The starting design is an antibody Fv modelled against a largely helical site on a putative DNA-binding protein from Bacteroidota, of which the sequence shown may be a single domain. Every structure and every effect on binding described here comes from computation, and none has been measured. Residues are numbered sequentially along each chain, not by an antibody numbering scheme.

Target: MSQKVIHRIVRLDFLIRTKSTGTPKQLAKKLAISERTLYIYIAFLKQLGAVIRYCRSRNCYYYEEEGYFICGFVKSGVS

Starting design: VH: QVQLQQSGPELEKPGASVKISCKASGYTFTSYIDNWVKQSHGKSLEWIGLIVDFLGYTSYNQKFRGKATLTVDKSSSTAYMDLLSLTSEDSAVYFCARESDLTDKDDYWGSGTPVTVSS VL: DIELTQSPAIMSASPGEKVTMTCSASSSDSYLHWYQQKSGTSPKRWIYDASNLASGVPGRFSGSGSGNSYSLTISSVEAEDDATYYCQQGSQVPYTFGSGTKVEIK

Here is the predicted structure of the unmutated complex.
């Protein structure tokens, strides 16, 4: 996974958690990706277990169940 | 210029499996989306599914679940589609189509792989 | 699944004529593209997001529409425009294509 893709998904997670995404078109623009790619990223997070909904009155995505996307190195031998 | 080279025509018996390849050349991007599309003779296009290898993500048209399996070999920049348990209804031309994750402006299609399943 | 209904199925035109074809979607949230497919070739993305021309597409082509109704217009057809044109929605899986409009240039 490229460093840019990881950064975009981490940023997407932040925007969803803070309810600051805007519309799908606005969010895709913020992330510098196509709108098709945005829908793929949303679907990817859902496949990982995130419960994401869209609020039309506030024009944002949000997590209906609180959670975080985490990308990091886990040292072996930690249990 | 992006070029997608697909494997050649397949003639198979009912019940067989085939593996269709789609090799990209001329690419400088590390991120892309590979789509697969079926076109039955003289008919419209059916989307089979897509694979986004850099996410470990696949999405299938429900109609093709259990029929098609999508994979990518990053080292060779080659996408693959396996078709299982072939019937005469699987006879069609199969296309791969690759697009950038950054823009919807263009996509790039292979020339197609004809698959013929005898009766 | 989102159904895309294209009309007409077939049309004939003489060089220089204006042609318009339509694509009707069963859902208003269609992220709509148009493809051109010439006989014996693969499809090519022609118009994306309803109205934006893909690379290398001649300026005589235009797209319009929103919601459930979209159109592709060729302001003055040329012999090279002889092809089948498909609309495609990209907003909901499975992505779907219309049945096509075949344009025959006399």
């Amino acid at each position: 996974m490229s460093q840019k893709v990881i950064h975009r998904i981490v940023r997407l997670d932040f925007l969803i958690r803070t309810k600051s995404t805007g519309t799908p078109k606005q969010l895709a623009k913020k992330l510098a990706i196509s709108e098709r790619t945005l829908y793929i990223y949303i679907a990817f997070l859902k496949q990982l277990g995130a419960v994401i909904r869209y609020c039309r009155s506030r024009n944002c995505y949000y997590y209906e169940e609180e959670g975080y996307f985490i990308c990091g190195f886990v040292k072996s031998g930690v249990s | 210029q992006v070029q997608l080279q697909q494997s050649g025509p397949e003639l198979e018996k009912p019940g067989a499996s085939v593996k269709i390849s789609c090799k990209a050349s001329g690419y400088t991007f590390t991120s892309y989306i590979d789509n697969w599309v079926k076109q039955s003779h003289g008919k419209s296009l059916e989307w089979i599914g897509l694979i986004v290898d850099f996410l470990g993500y696949t999405s299938y048209n429900q109609k093709f679940r259990g029929k098609a399996t999508l994979t990518v070999d990053k080292s060779s920049s080659t996408a693959y589609m396996d078709l299982l348990s072939l019937t005469s209804e699987d006879s069609a031309v199969y296309f791969c189509a690759r697009e950038s994750d950054l823009t919807d402006k263009d996509d790039y299609w292979g020339s197609g792989t004809p698959v013929t399943v005898s009766s | 699944d989102i159904e895309l209904t294209q009309s007409p199925a077939i049309m004939s035109a003489s060089p220089g004529e204006k042609v318009t074809m339509t694509c009707s979607a069963s859902s208003s949230d269609s992220y709509l593209h148009w493809y051109q497919q010439k006989s014996g070739t693969s499809p090519k993305r022609w118009i994306y997001d309803a109205s934006n021309l893909a690379s290398g597409v001649p300026g005589r082509f235009s797209g319009s529409g929103s919601g459930n109704s979209y159109s592709l217009t060729i302001s003055s057809v040329e012999a090279e425009d002889d092809a089948t044109y498909y609309c495609q929605q990209g907003s909901q899986v499975p992505y779907t294509f219309g049945s096509g409009t075949k344009v025959e240039i006399k």

Heavy-chain CDR-H2 lies across a mostly hydrophobic surface formed by target Val5, Ile40, Tyr41, Ala43 and Phe44. CDR-H3 makes hydrogen bonds with target Ser34 and Thr37, and heavy-chain Glu99 forms a salt bridge with target Arg36. Light-chain Asp29 and Asp49 pair with target Arg56 and Lys25, respectively.

The first mutant, heavy-chain Ser31→Gly + Asp101→Gly, ranks lower than the starting design. Ser31 only grazes target Ser2 and Val5, whereas Asp101 rests against target Thr37 and hydrogen-bonds through its backbone to Ser34 and Thr37. The mutant cannot be placed reliably. Glycine may loosen the loops, but the two swaps cannot be judged separately.

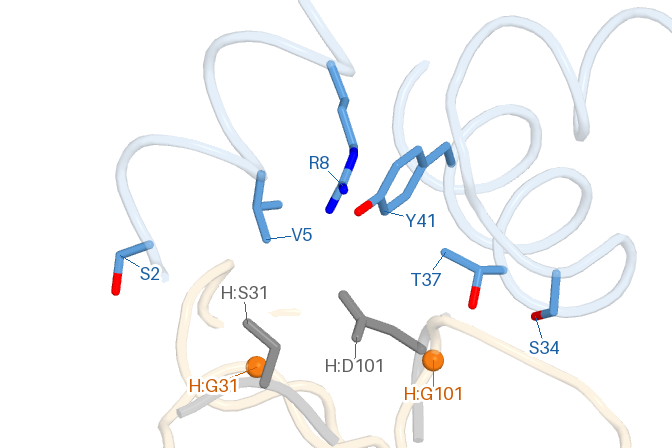
Heavy-chain Ser31→Gly + Asp101→Gly near target Ser2, Val5, Ser34 and Thr37, with old side chains in gray, new ones in orange and target residues in blue. These views use one predicted model apiece and draw its polar contacts as dashes; only those that persist from model to model count as bonds in the text.

With heavy-chain Leu55→Arg, predicted affinity is far lower. The leucine in CDR-H2 lies against target Tyr41 and Phe44, and the arginine mutant has no dependable pose. A long, charged side chain is probably a poor partner for these aromatic rings.

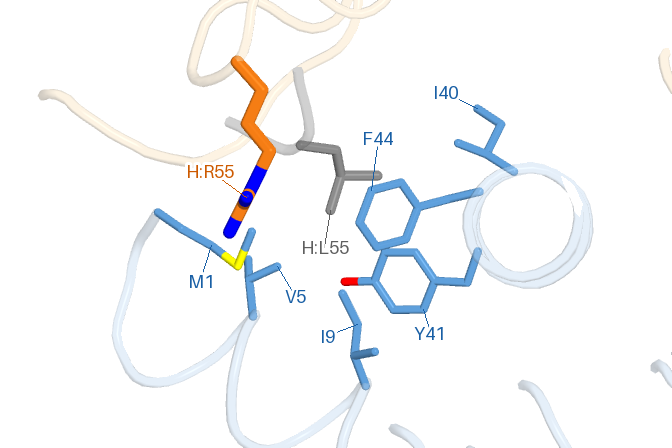
Heavy-chain Leu55→Arg, overlaid on the earlier design's pose, beside target Tyr41 and Phe44.

Heavy-chain Leu55→Val is computed to be unfavorable, and its placement is also uncertain. Valine is hydrophobic, but it is shorter and branches closer to the backbone, so it may not reach target Tyr41 and Phe44 as leucine does.

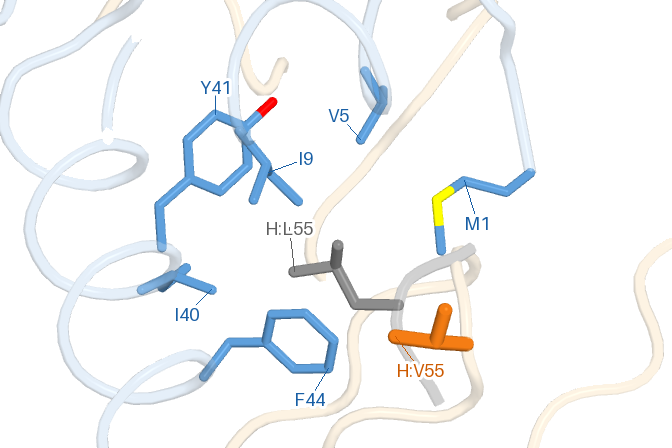
Heavy-chain Leu55→Val with target Ile9, Tyr41 and Phe44.

Heavy-chain Tyr57→Phe + light-chain Ser91→Met ranks higher and becomes the best design so far. In CDR-H2, Phe57 keeps the tyrosine's contacts with target Ile40, Ala43, Phe44 and Gln47. In CDR-L3, Met91 reaches target Tyr39, where serine had no consistent partner. Heavy-chain Asp104 also gains a hydrogen bond to the backbone of target Glu35. The added nonpolar contact is a plausible contributor, although neither swap is tested alone.

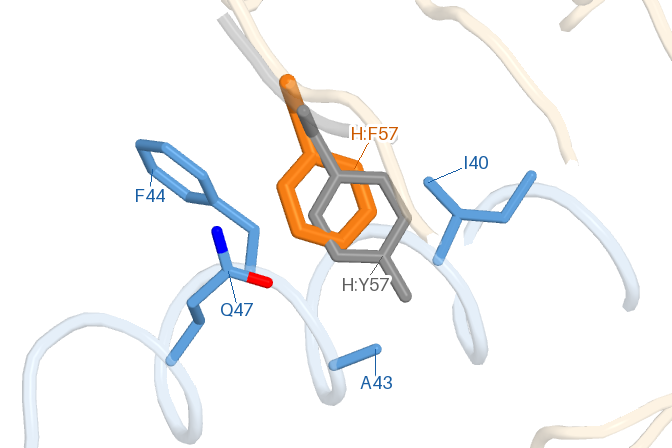
Heavy-chain Tyr57→Phe among target Ile40, Ala43, Phe44 and Gln47.

On this new background, heavy-chain Asp101→Tyr makes the modelled interaction much weaker. The aspartate here forms a salt bridge with target Arg8, in addition to its backbone hydrogen bonds with Ser34 and Thr37. Tyrosine removes the charge and adds a bulky ring to a polar site, which may explain why no reliable pose emerges.

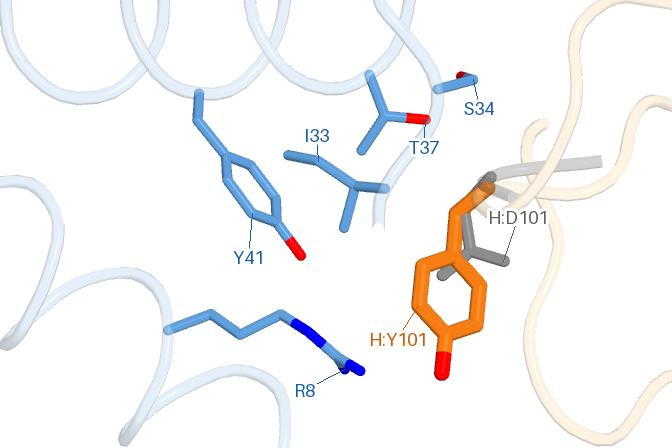
Heavy-chain Asp101→Tyr next to target Arg8, Ser34 and Thr37.

Heavy-chain Phe57→Leu lowers predicted affinity. The ring spans target Ile40, Ala43, Phe44 and Gln47, while leucine retains only Phe44. Neighboring contacts rearrange, with some gains, but heavy-chain Leu55 loses target Phe44 and heavy-chain Phe54 loses target Val5. This broad patch appears to need the surface of an aromatic ring.

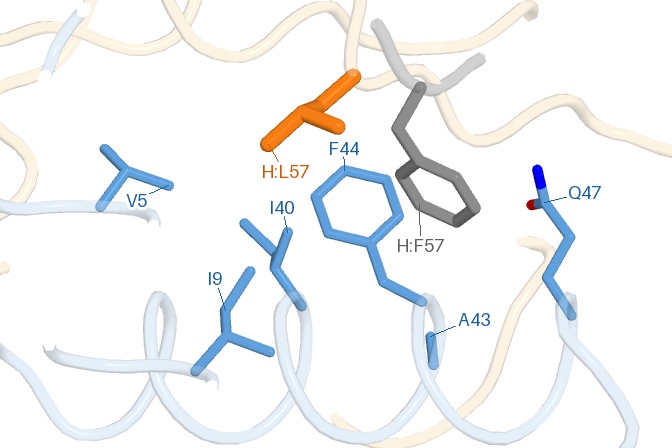
Heavy-chain Phe57→Leu facing target Ile40, Ala43, Phe44 and Gln47.

Light-chain Gln88→Asp leaves the ranking essentially unchanged and is not kept. A marginal contact from CDR-L3 to target Arg36 becomes a salt bridge. That arginine already pairs with heavy-chain Glu99, so a further acid may do little more than repay the cost of shedding its water.

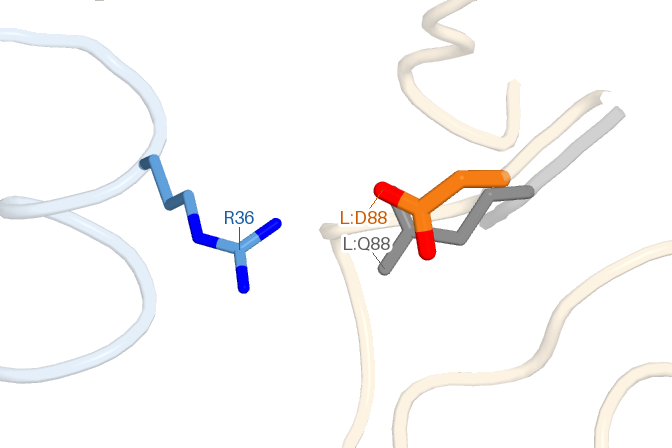
Light-chain Gln88→Asp and target Arg36.

The mutant carrying heavy-chain Thr103→Leu ranks lower. Both side chains at this CDR-H3 position merely brush target Ser34. The adjacent heavy-chain Asp104 gains contact with Ser34 but loses a hydrogen bond to the backbone of target Arg36, suggesting an indirect effect through the shape of the loop.

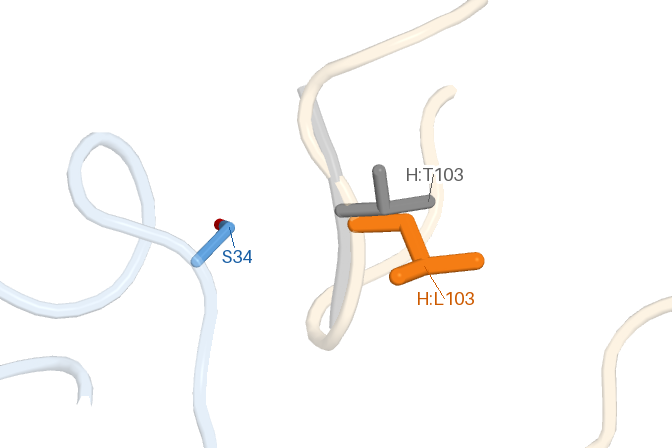
Heavy-chain Thr103→Leu near target Ser34.

Heavy-chain Leu102→Asn is likewise computed to be unfavorable. In the best design so far, this leucine lightly touches target Arg8, Ala32, Ile33, Ser34 and Thr37. Asparagine skims only Ala32, Ile33 and Ser34, while heavy-chain Leu55 gains contact with target Val5. These small differences do not clearly explain the result.

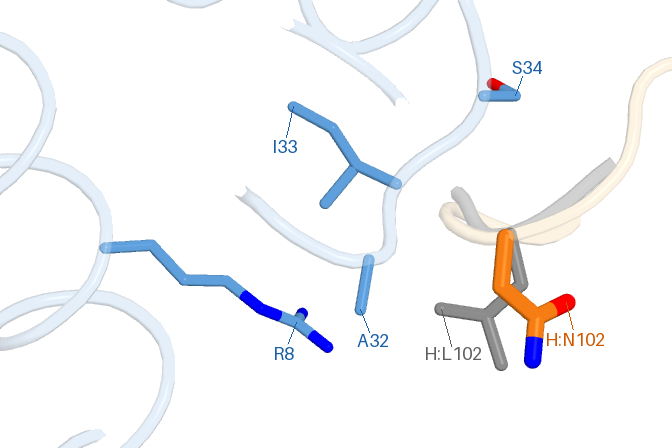
Heavy-chain Leu102→Asn alongside target Arg8, Ala32, Ile33 and Ser34.

For heavy-chain Leu55→Ala, the modelled interaction gets far weaker, and the binder's position is again unresolved. A methyl group presumably leaves most of the space against target Tyr41 and Phe44 empty, consistent with the smaller penalty for valine.

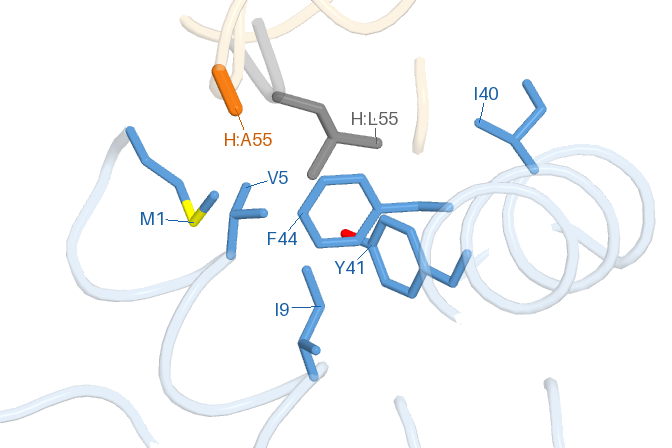
Heavy-chain Leu55→Ala with target Ile9, Tyr41 and Phe44.

Light-chain Met91→His ranks about level with the best design so far, so methionine stays. Histidine also lies against target Tyr39, which suggests that this contact accepts either a flexible nonpolar chain or a small ring.

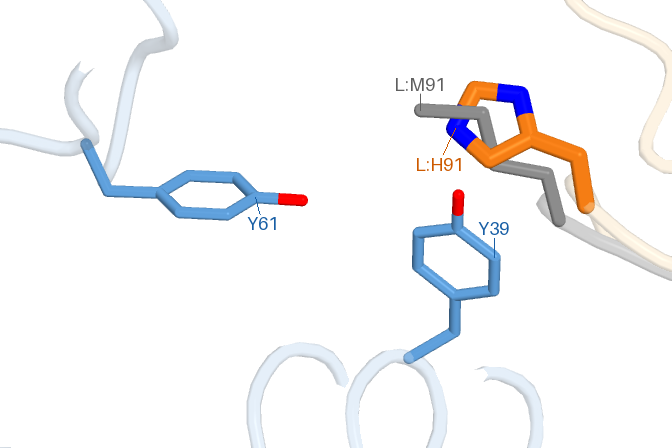
Light-chain Met91→His by target Tyr39 and Tyr61.

Predicted affinity is higher with heavy-chain Phe54→Tyr, and this swap is carried forward. The CDR-H2 ring keeps its contact with target Val5 and now also meets target Tyr41, forming a hydrogen bond with it. The added hydroxyl seems to find a polar partner without costing any hydrophobic contact.

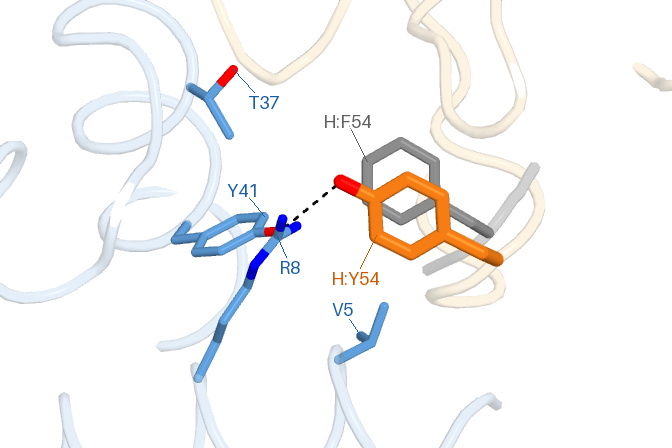
Heavy-chain Phe54→Tyr with target Val5, Arg8, Thr37 and Tyr41.

Heavy-chain Ser100→Gly ranks far lower than the new best design. Serine only grazes target Ser34 and Thr37, and glycine only Thr37. The larger changes lie elsewhere in the heavy chain: Tyr54 loses its contact and hydrogen bond with target Tyr41, and Leu55 loses target Ile9. Val52 gains contact with target Ile40 and Leu102 a backbone hydrogen bond with target Ser34, but these do not compensate. A more flexible CDR-H3 may let the whole binder shift.

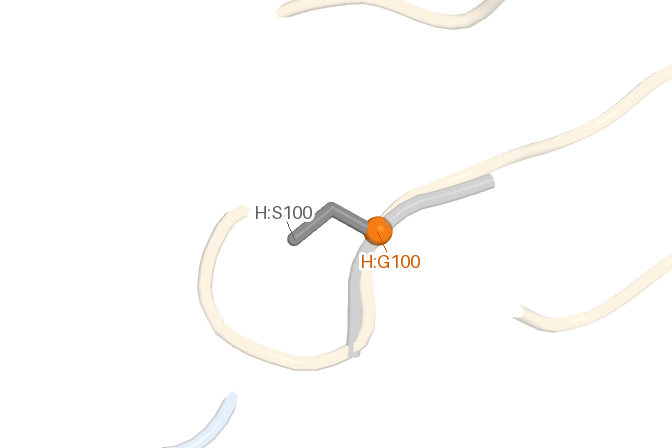
Heavy-chain Ser100→Gly, with no target residue close enough to be drawn.

Heavy-chain Leu55→Phe is computed to be strongly unfavorable. Leucine now sits among target Met1, Ile9, Tyr41 and Phe44, and the phenylalanine mutant cannot be positioned with confidence. Since smaller and charged replacements also rank lower, this pocket appears to select for leucine's size and shape as well as its hydrophobicity.

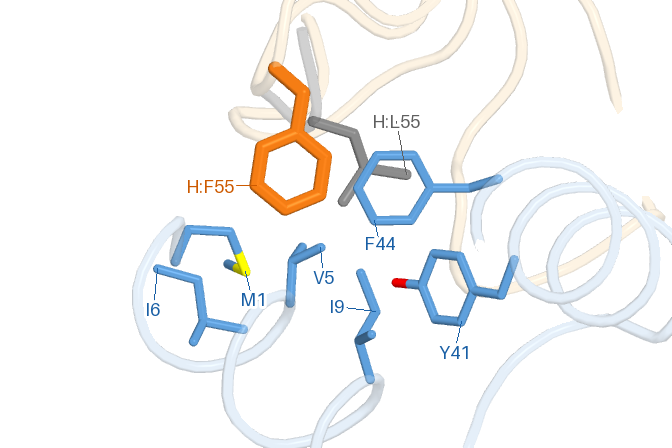
Heavy-chain Leu55→Phe amid target Met1, Ile9, Tyr41 and Phe44.

Heavy-chain Thr58→Ile + light-chain Asp49→Leu has about the same predicted affinity and is set aside. Position 58 stays in faint contact with target Gln47. In CDR-L2, Leu49 gives up the salt bridge to target Lys25, but replaces a repulsion from target Glu35 with close contact. These effects may cancel, although hydrogen bonds elsewhere also come and go, and neither swap is isolated.

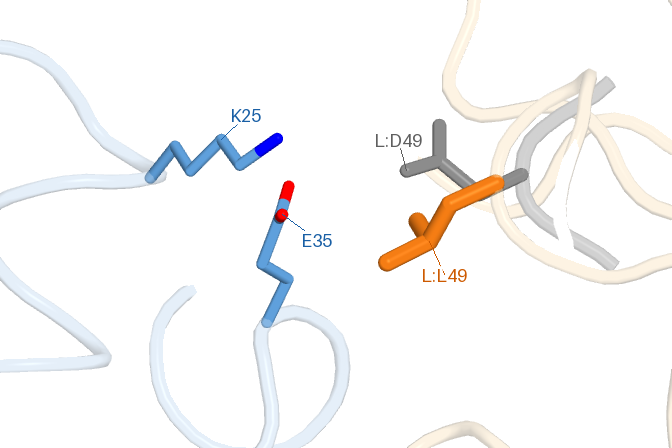
Light-chain Asp49→Leu with target Lys25 and Glu35.

The modelled interaction gets weaker with heavy-chain Asp101→Glu + light-chain Met91→Thr. Glu101 preserves the salt bridge to target Arg8 and the backbone hydrogen bonds, but no longer nestles against target Thr37. Thr91 still contacts target Tyr39. Meanwhile, heavy-chain Tyr54 loses its hold on target Tyr41, and heavy-chain Leu55 loses target Ile9. The longer acid may displace the binder, but the threonine could also be responsible.

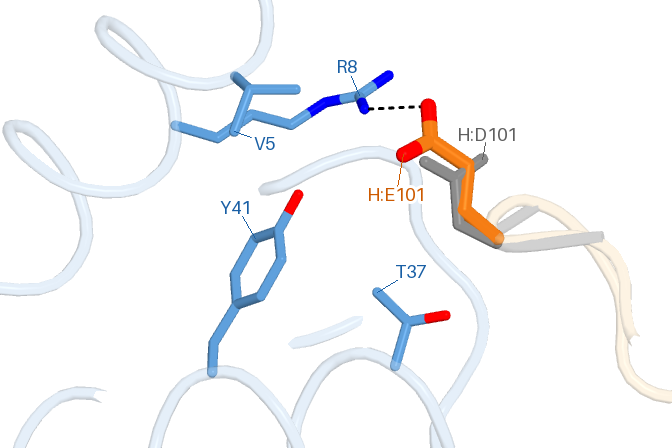
Heavy-chain Asp101→Glu near target Val5, Arg8, Thr37 and Tyr41.

Light-chain Tyr95→Phe ranks higher and is kept. The CDR-L3 ring still lies against target Arg36 and now reaches target Ile40. Arg36 exchanges its hydrogen bonds to light-chain His33 and Gln88 for one to heavy-chain Asn35. Heavy-chain Ile33 also gains contact with target Thr37, and light-chain Val93 with target Ala43. Removing the hydroxyl probably lets the ring settle closer to the nonpolar face of the helix.

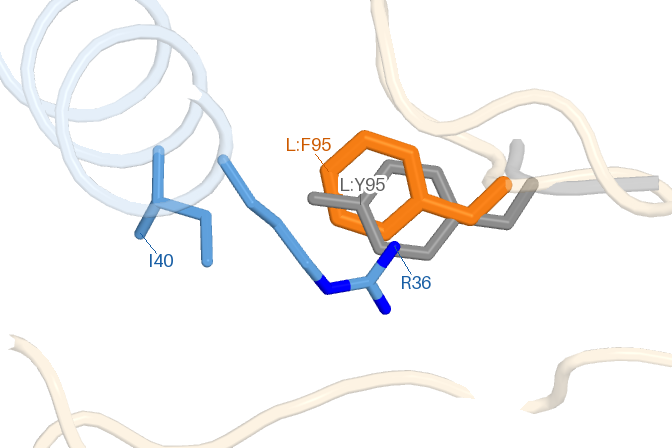
Light-chain Tyr95→Phe against target Arg36 and Ile40.

This last mutant is the best design overall, combining heavy-chain Phe54→Tyr + Tyr57→Phe with light-chain Ser91→Met + Tyr95→Phe. It ranks far higher than the starting design, and its interface is predicted with confidence.

Final design: VH: QVQLQQSGPELEKPGASVKISCKASGYTFTSYIDNWVKQSHGKSLEWIGLIVDYLGFTSYNQKFRGKATLTVDKSSSTAYMDLLSLTSEDSAVYFCARESDLTDKDDYWGSGTPVTVSS VL: DIELTQSPAIMSASPGEKVTMTCSASSSDSYLHWYQQKSGTSPKRWIYDASNLASGVPGRFSGSGSGNSYSLTISSVEAEDDATYYCQQGMQVPFTFGSGTKVEIK

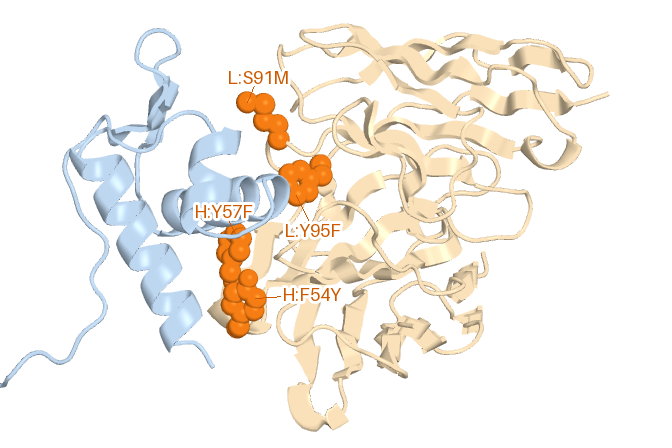
The whole final complex, with the target in pale blue, the binder in pale orange and the side chains that differ from the start as orange spheres.

Against this target, the predictions favor a closely fitted hydrophobic CDR-H2 beside a polar CDR-H3. In the heavy chain, they favor leucine at 55 for the pocket lined by target Ile9, Tyr41 and Phe44, an aromatic ring at 57 across target Ile40, Ala43 and Phe44, and tyrosine at 54 to hydrogen-bond with target Tyr41. Heavy-chain Asp101, which links target Arg8, Ser34 and Thr37, is best retained, along with Ser100, Leu102 and Thr103, despite their light contacts. In the light chain, phenylalanine at 95 suits target Arg36 and Ile40, and methionine or histidine at 91 suits target Tyr39.

The predictions disfavor smaller, larger or charged side chains at heavy-chain 55, loss of the ring at 57, bulk at 101 and glycine at 100. Target Arg36 already pairs with heavy-chain Glu99, and an additional acid at light-chain 88 brings no computed benefit. Hydroxyl groups are best judged site by site, since adding one is favored at heavy-chain 54, where it has a partner, and removing one is favored at light-chain 95, beside a nonpolar surface.